Edits to a helical minibinder against RidA

The starting design is a 74-residue helical minibinder that lies against a surface of helices and adjoining loops on the enamine deaminase RidA from Alphaproteobacteria. All structures here are generated by a model, and every effect on binding is predicted from them, not measured.

Target sequence: MPLSRGVAAGGFIFVSGQLGFGPDGELVEGGVSVQTQKTLLNIEAILQQAGATLDDVVKVTGWLASETDFPLFNEVYGAFFKFSPPARSMVVSKLLIPGALVELEAVAVCKT

Starting design: MSMTFEEFLEETAGMSDEEIEEAAREDPVMRREYMGLLLVRRGSRSDDPEERREARLMLELLAEKWEEQARRQQ

Here is the predicted structure of the unmutated complex.
């Protein structure tokens, strides 16, 4: 795929849209709750390679496959961002990967 | 981190949800593990069998993250 998982520029780290893929390259079981958890862990893994964590995230943009999943998505998301929630945009959209329920992208501040 | 994931579960077993949340507030390094544990507890206590299954899957993801972090510190 013609993309980077993360790009550092201008004091920020831009993380490509992540899905709930496990280490086997398949979407994790457990519906939107487990997919959200895995998606956020995948974002954090990318940030950690650049010396950052989810606490450094300042913006999240997300896509849900169904509006009825928003309460469960939001419960898991809120646990990950309890103490420093970033700016956020969320919309409903068809996702490109069959079975995907959530996709998130993030922007974080680089640590010096 | 020399503590195993099983030891983490044992040491937190006696903590209330409020104590776990406060631990997450005070410990940025372990914050995600503590908050993930709260999600697992909430799902595990549900009357809905599907939510209990989801909580077990969420617990598996915490264990995987723990193992990954332990390998990186080697």
């Amino acid at each position: 795929m013609p993309l980077s998982r993360g790009v550092a520029a201008g004091g920020f780290i831009f993380v490509s849209g992540q899905l709930g893929f496990g280490p086997d390259g398949e979407l994790v079981e457990g519906g939107v709750s487990v997919q959200t958890q895995k998606t956020l862990l995948n974002i954090e893994a990318i940030l950690q390679q650049a010396g950052a964590t989810l606490d450094d995230v300042v913006k999240v943009t997300g896509w849900l496959a169904s509006e009825t999943d928003f309460p469960l998505f939001n419960e898991v998301y809120g646990a990950f961002f309890k103490f420093s929630p970033p700016a956020r945009s969320m919309v409903v959209s068809k996702l490109l990967i069959p079975g995907a329920l959530v996709e998130l992208e993030a922007v974080a501040v680089c640590k010096t | 981190m020399s503590m195993t994931f099983e030891e983490f579960l044992e040491e937190t077993a006696g903590m209330s949800d409020e104590e776990i949340e406060e631990a997450a507030r005070e410990d940025p390094v372990m914050r995600r593990e503590y908050m993930g544990l709260l999600l697992v507890r909430r799902g595990s206590r549900s009357d809905d069998p599907e939510e209990r299954r989801e909580a077990r899957l969420m617990l598996e993801l915490l264990a995987e993250k723990w193992e990954e972090q332990a390998r990186r510190q080697q």

From the binder's second helix, Ala24 and Arg25 rest on target Phe83, and Glu21 pairs with target Lys82. From the third, Arg32 forms salt bridges with target Glu44 and Asp55, while Met35 and Leu39 cover the surface around target Ala79. The fourth helix runs from the target loop at Glu29 and Gly30 along the helix bearing Val34, Gln37, Leu41 and Gln48. This is the first working design, and each round makes one edit to the best design so far.

Round 1 changes glutamate 64 to alanine in the binder's fourth helix, and the model finds the result far less likely to bind. Glu64 only grazes target Pro23, yet the variant cannot be placed reliably on the target. So faint a contact does not explain the loss. Glu64 stays.

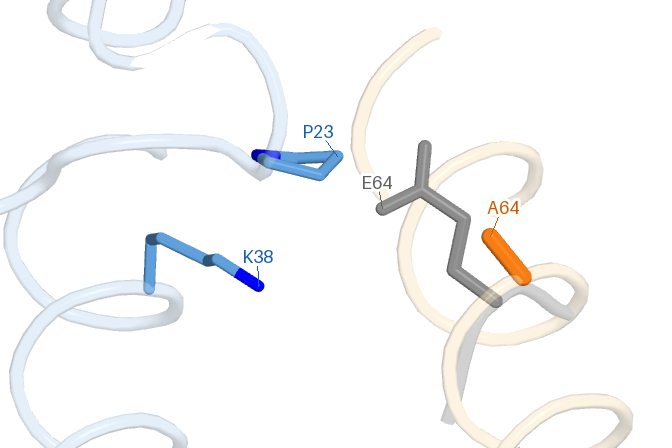
Glutamate 64 to alanine, overlaid on the earlier pose near target Pro23 and Lys38, with the old side chain gray, the new one orange and target residues blue. Only one of the repeated predictions is pictured each time, with dashes for its possible hydrogen bonds; a bond that most other predictions lack is treated as absent in the text.

Round 2 takes methionine 58 to leucine, also in the fourth helix. Binding becomes much less likely, by the model. Met58 lies against target Gln37 and makes a backbone hydrogen bond to it, whereas the leucine variant has no dependable binding position. A shorter, branched side chain may fit poorly where flexible methionine can adapt. The edit is dropped.

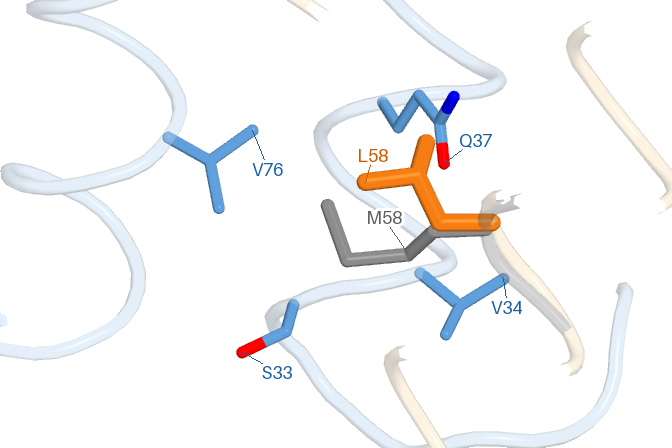
Methionine 58 to leucine, overlaid on the earlier pose, with target Ser33, Val34, Gln37 and Val76.

Round 3 edits lysine 65 to asparagine, farther along that helix, and the design is more likely to bind, by the model. Lys65 touches target Leu41 and forms a salt bridge with Glu44; Asn65 keeps only the Leu41 contact. Binder Arg32 also gains contact with target Leu41 and loses its bridge to Asp55. The lysine's charge pair is apparently dispensable, as exposed salt bridges often are, though the source of the gain is unclear. Asn65 enters the working design.

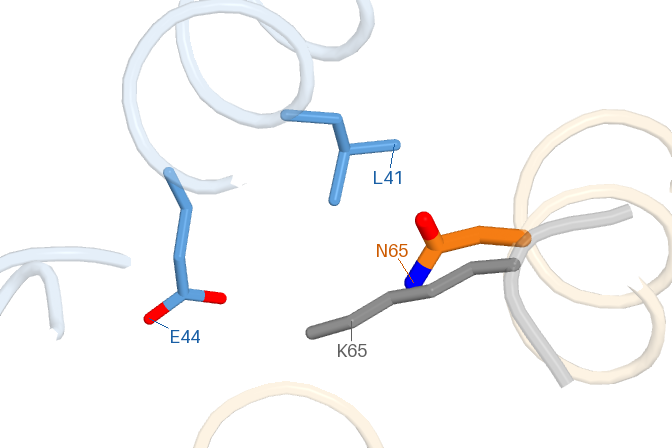
Lysine 65 to asparagine, beside target Leu41 and Glu44.

Round 4, threonine 12 to alanine in the first helix, leaves the modelled likelihood of binding about the same. Neither residue makes lasting contact with the target, which fits the lack of effect. The working design keeps Thr12.

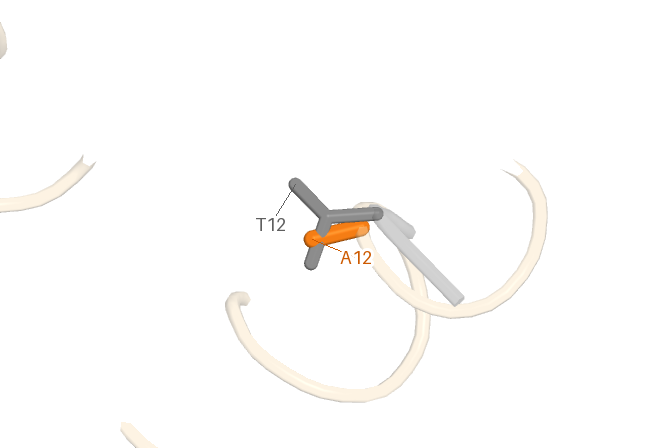
Threonine 12 to alanine, with no target residue near enough to draw.

Round 5 changes asparagine 65 to leucine. By the model, this variant is far less likely to bind. Asn65 sits against target Leu41, but Leu65 only brushes it. Elsewhere, binder Arg32 leaves target Leu41, binder Leu39 leaves target Glu75, and binder Glu54 loses a hydrogen bond that it makes to the target's Gly31 backbone in the working design. These scattered losses suggest that the binder shifts, even though leucine looks a natural partner for leucine. Asn65 remains.

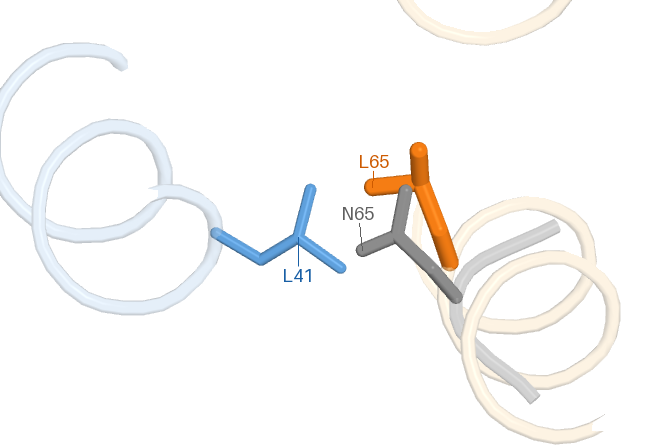
Asparagine 65 to leucine, next to target Leu41.

Round 6 takes alanine 24 to isoleucine in the second helix, making binding much less likely in the model. Both residues touch target Phe83. With isoleucine, binder Glu21, Leu61 and Leu62 gain packing against target Lys82, Val28 and Leu41, respectively. However, binder Arg32 and Leu61 part from target Leu41 and Gln37, and the hydrogen bond from binder Glu54 to target Gly31 goes. The added bulk probably tilts the binder into a poorer fit, and Ala24 is retained.

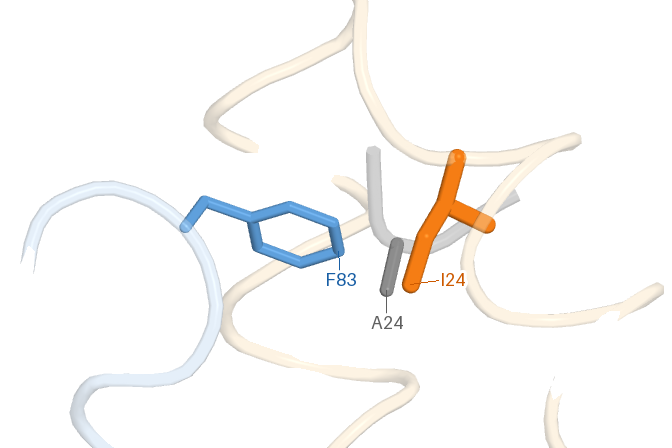
Alanine 24 to isoleucine, beside target Phe83.

Round 7 edits methionine 58 to asparagine, and the model rates the variant far less likely to bind. In the working design, Met58 contacts target Val34 and Gln37 and has its backbone hydrogen bond to Gln37. Asn58 keeps all of these and adds a hydrogen bond to target Ser33, so the contacts alone do not explain the drop. Perhaps the new bond cannot repay the cost of burying an amide in place of a nonpolar chain. Met58 stays.

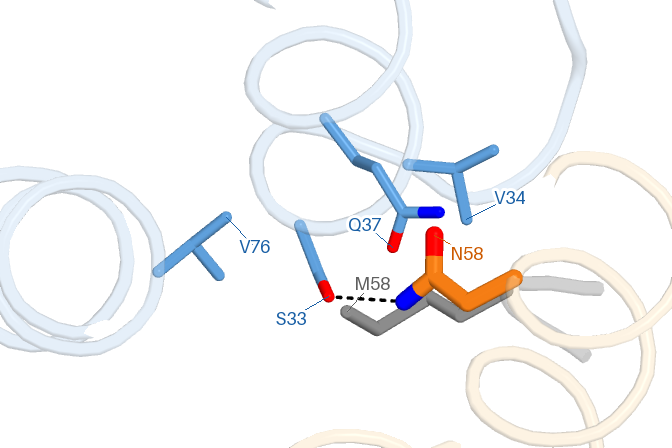
Methionine 58 to asparagine, among target Ser33, Val34, Gln37 and Val76.

Round 8 changes asparagine 65 to aspartate. The design is about as likely to bind as before, by the model. The two similarly shaped residues both rest on target Leu41, and the position seems to tolerate a negative charge. Asn65 is carried forward.

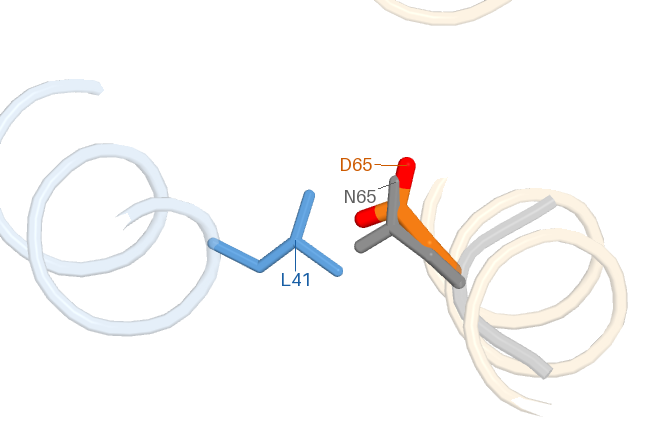
Asparagine 65 to aspartate, with target Leu41.

Round 9 repeats methionine 58 to leucine, now with Asn65 present, and binding is again far less likely in the model. This time the variant has a defined position: Leu58 touches target Val34 and Gln37 as methionine does, but lacks the backbone hydrogen bond to Gln37. Binder Leu39 also loses contact with target Phe80. Since both leucine and asparagine fare badly, methionine's length and flexibility may matter beyond its hydrophobicity. The edit is discarded.

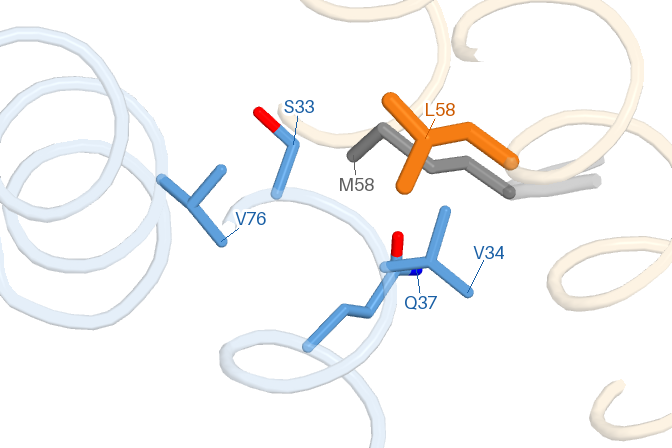
Methionine 58 to leucine, facing target Ser33, Val34, Gln37 and Val76.

Round 10 takes glutamate 54 to aspartate, early in the fourth helix. The model judges this design more likely to bind. Both acids lie against target Gly30 and Val34 and form a hydrogen bond with the Gly31 backbone, so no new partner accounts for the gain. Aspartate is one methylene shorter and may hold the same bond while giving up less freedom of motion. Asp54 joins Asn65 in the working design.

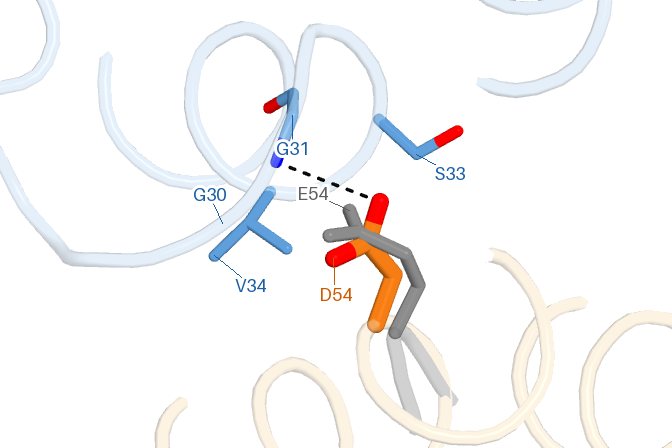
Glutamate 54 to aspartate, with target Gly30, Gly31, Ser33 and Val34.

Round 11, asparagine 65 to tyrosine, makes binding neither more nor less likely to any clear degree, by the model. Tyr65 keeps the contact with target Leu41 and adds a hydrogen bond to Glu44, while binder Arg72 settles against target Gln48. There seems to be room for a large ring with a polar tip, but the extra contacts bring no evident benefit. Asn65 stays.

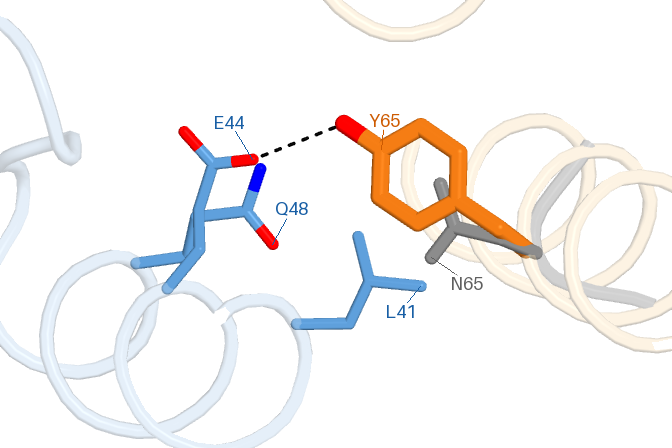
Asparagine 65 to tyrosine, near target Leu41, Glu44 and Gln48.

Round 12 edits aspartate 54 to tyrosine, and the modelled likelihood of binding falls sharply. Tyr54 still touches target Gly30 but loses Val34 and the hydrogen bond to the Gly31 backbone. Binder Met58 also loses a contact with target Ser33. The ring is probably too large to tuck against this loop as a carboxylate does. The working design keeps Asp54.

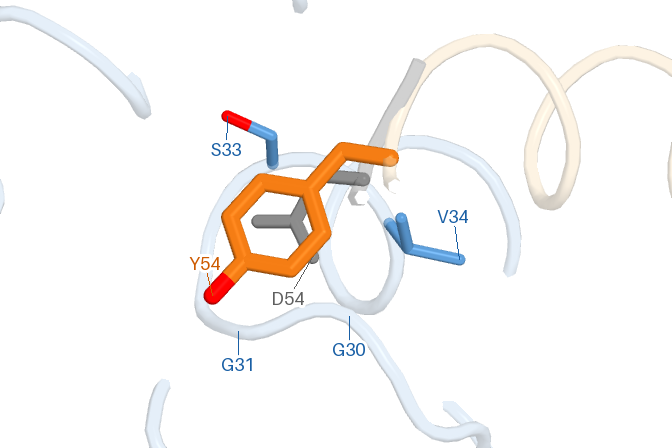
Aspartate 54 to tyrosine, beside target Gly30, Gly31, Ser33 and Val34.

Round 13 changes aspartate 54 to leucine. This variant is also much less likely to bind, by the model. Of the aspartate's target partners, Leu54 keeps only Gly30. Binder Met58 comes away from target Ser33 and Val34, and binder Leu39 from target Glu75, although binder Arg31 gains contact with target Asp55. Leucine resembles aspartate in shape but its side chain cannot accept a hydrogen bond, which suggests that the link to Gly31 helps seat this end of the helix. Asp54 remains.

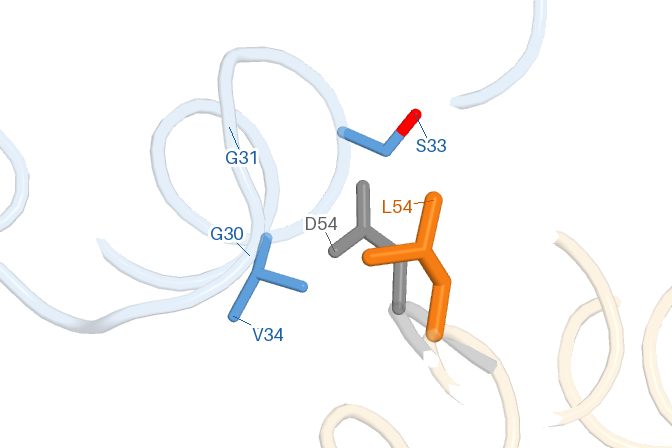
Aspartate 54 to leucine, facing target Gly30, Gly31, Ser33 and Val34.

Round 14 takes aspartate 47 to glutamate in a binder loop, and the model sees binding as about equally likely. The charge is conserved, and neither side chain consistently reaches the target. The edit is not carried forward.

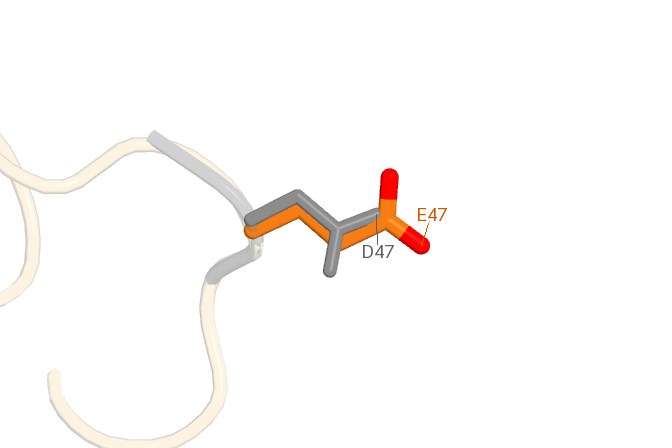
Aspartate 47 to glutamate, with no target residue close enough to show.

Round 15 edits leucine 39 to arginine in the third helix. By the model, the design becomes far less likely to bind. Leu39 nestles against target Glu75, Val76 and Ala79, while the arginine variant yields no trustworthy arrangement of the complex. Although Glu75 offers an opposite charge, a long charged side chain probably suits the nonpolar Val76 and Ala79 patch poorly. Leu39 is kept.

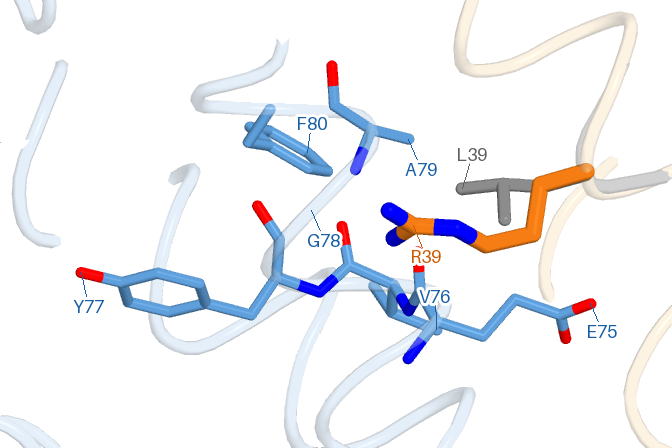
Leucine 39 to arginine, overlaid on the earlier pose, with target Glu75, Val76, Tyr77, Gly78, Ala79 and Phe80.

Round 16, valine 29 to leucine in the loop before the third helix, leaves the predicted chance of binding essentially level. Neither residue stays in touch with the target, so the extra carbon presumably has little to act on. Val29 stays.

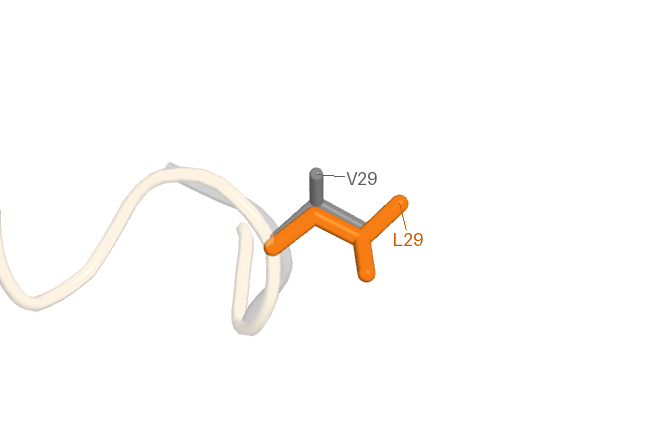
Valine 29 to leucine, with no target residue within drawing range.

Round 17 changes arginine 72 to histidine near the end of the fourth helix, and the variant is about as likely to bind in the model. Arg72 forms a hydrogen bond with target Gln48, whereas His72 has no persistent partner. That bond at the rim appears to contribute little. The working design is unchanged.

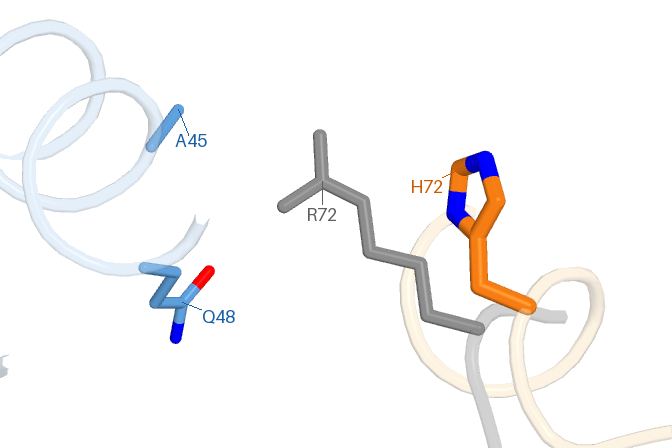
Arginine 72 to histidine, near target Ala45 and Gln48.

Round 18 takes arginine 72 to methionine. The model again finds binding about equally likely. Met72 merely skims target Gln48, giving up both the hydrogen bond and the positive charge, which supports reading this position as permissive. Arg72 is retained.

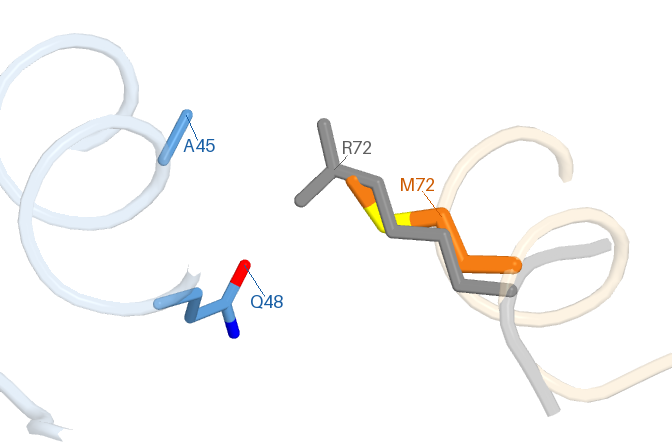
Arginine 72 to methionine, beside target Ala45 and Gln48.

Round 19 edits glutamate 51 to leucine near the start of the fourth helix, with no real change in the modelled likelihood of binding. Glu51 hardly reaches target Leu72, while Leu51 makes fuller contact with it. The new nonpolar pairing may be too peripheral to matter. Glu51 stays.

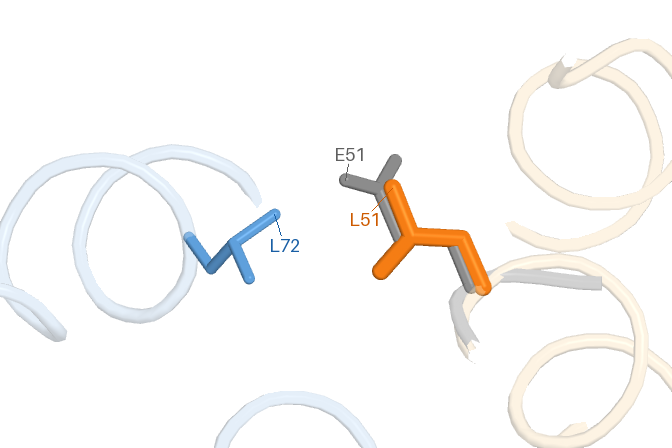
Glutamate 51 to leucine, next to target Leu72.

The best design overall carries lysine 65 to asparagine and glutamate 54 to aspartate. By the model, it is far more likely to bind than the starting design, and its interface is predicted with confidence.

Final design: MSMTFEEFLEETAGMSDEEIEEAAREDPVMRREYMGLLLVRRGSRSDDPEERRDARLMLELLAENWEEQARRQQ

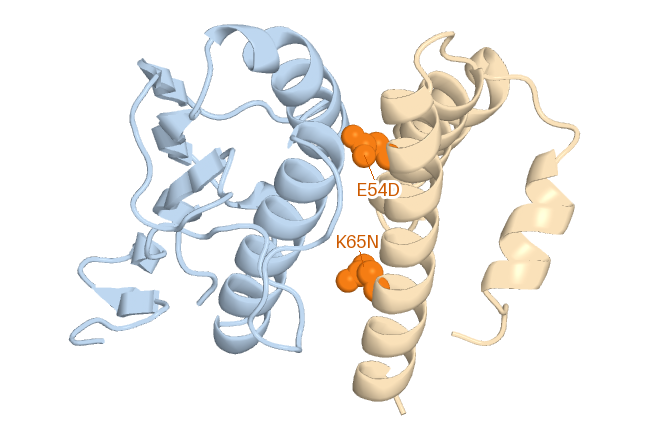
The whole final complex, with the target pale blue, the binder pale orange, and the changed side chains Asp54 and Asn65 as orange spheres.

Against this face of RidA, the predictions favor a short acid at binder position 54, bonded to the target's Gly31 backbone, and a flexible methionine at 58 lying over target Ser33, Val34 and Gln37. They favor leucine at 39 against target Val76 and Ala79, and a small residue at 24 beside target Phe83. At 65, they favor a side chain that has a polar group and keeps contact with target Leu41: asparagine, aspartate and tyrosine do about equally well, and lysine less well. Binder Glu21, Arg25, Arg31, Arg32, Met35, Leu57, Leu61 and Gln69 also line the modelled interface, but no edit tests them.

The predictions argue against tyrosine or leucine at binder position 54, leucine or asparagine at 58, arginine at 39, isoleucine at 24 and leucine at 65. They also disfavor trimming Glu64 to alanine, despite its slight contact. Positions 12, 29, 47, 51 and 72 tolerate the edits tried. Added contacts alone do not raise the predicted likelihood of binding here, and both gains come from shorter polar side chains that preserve their packing against the target.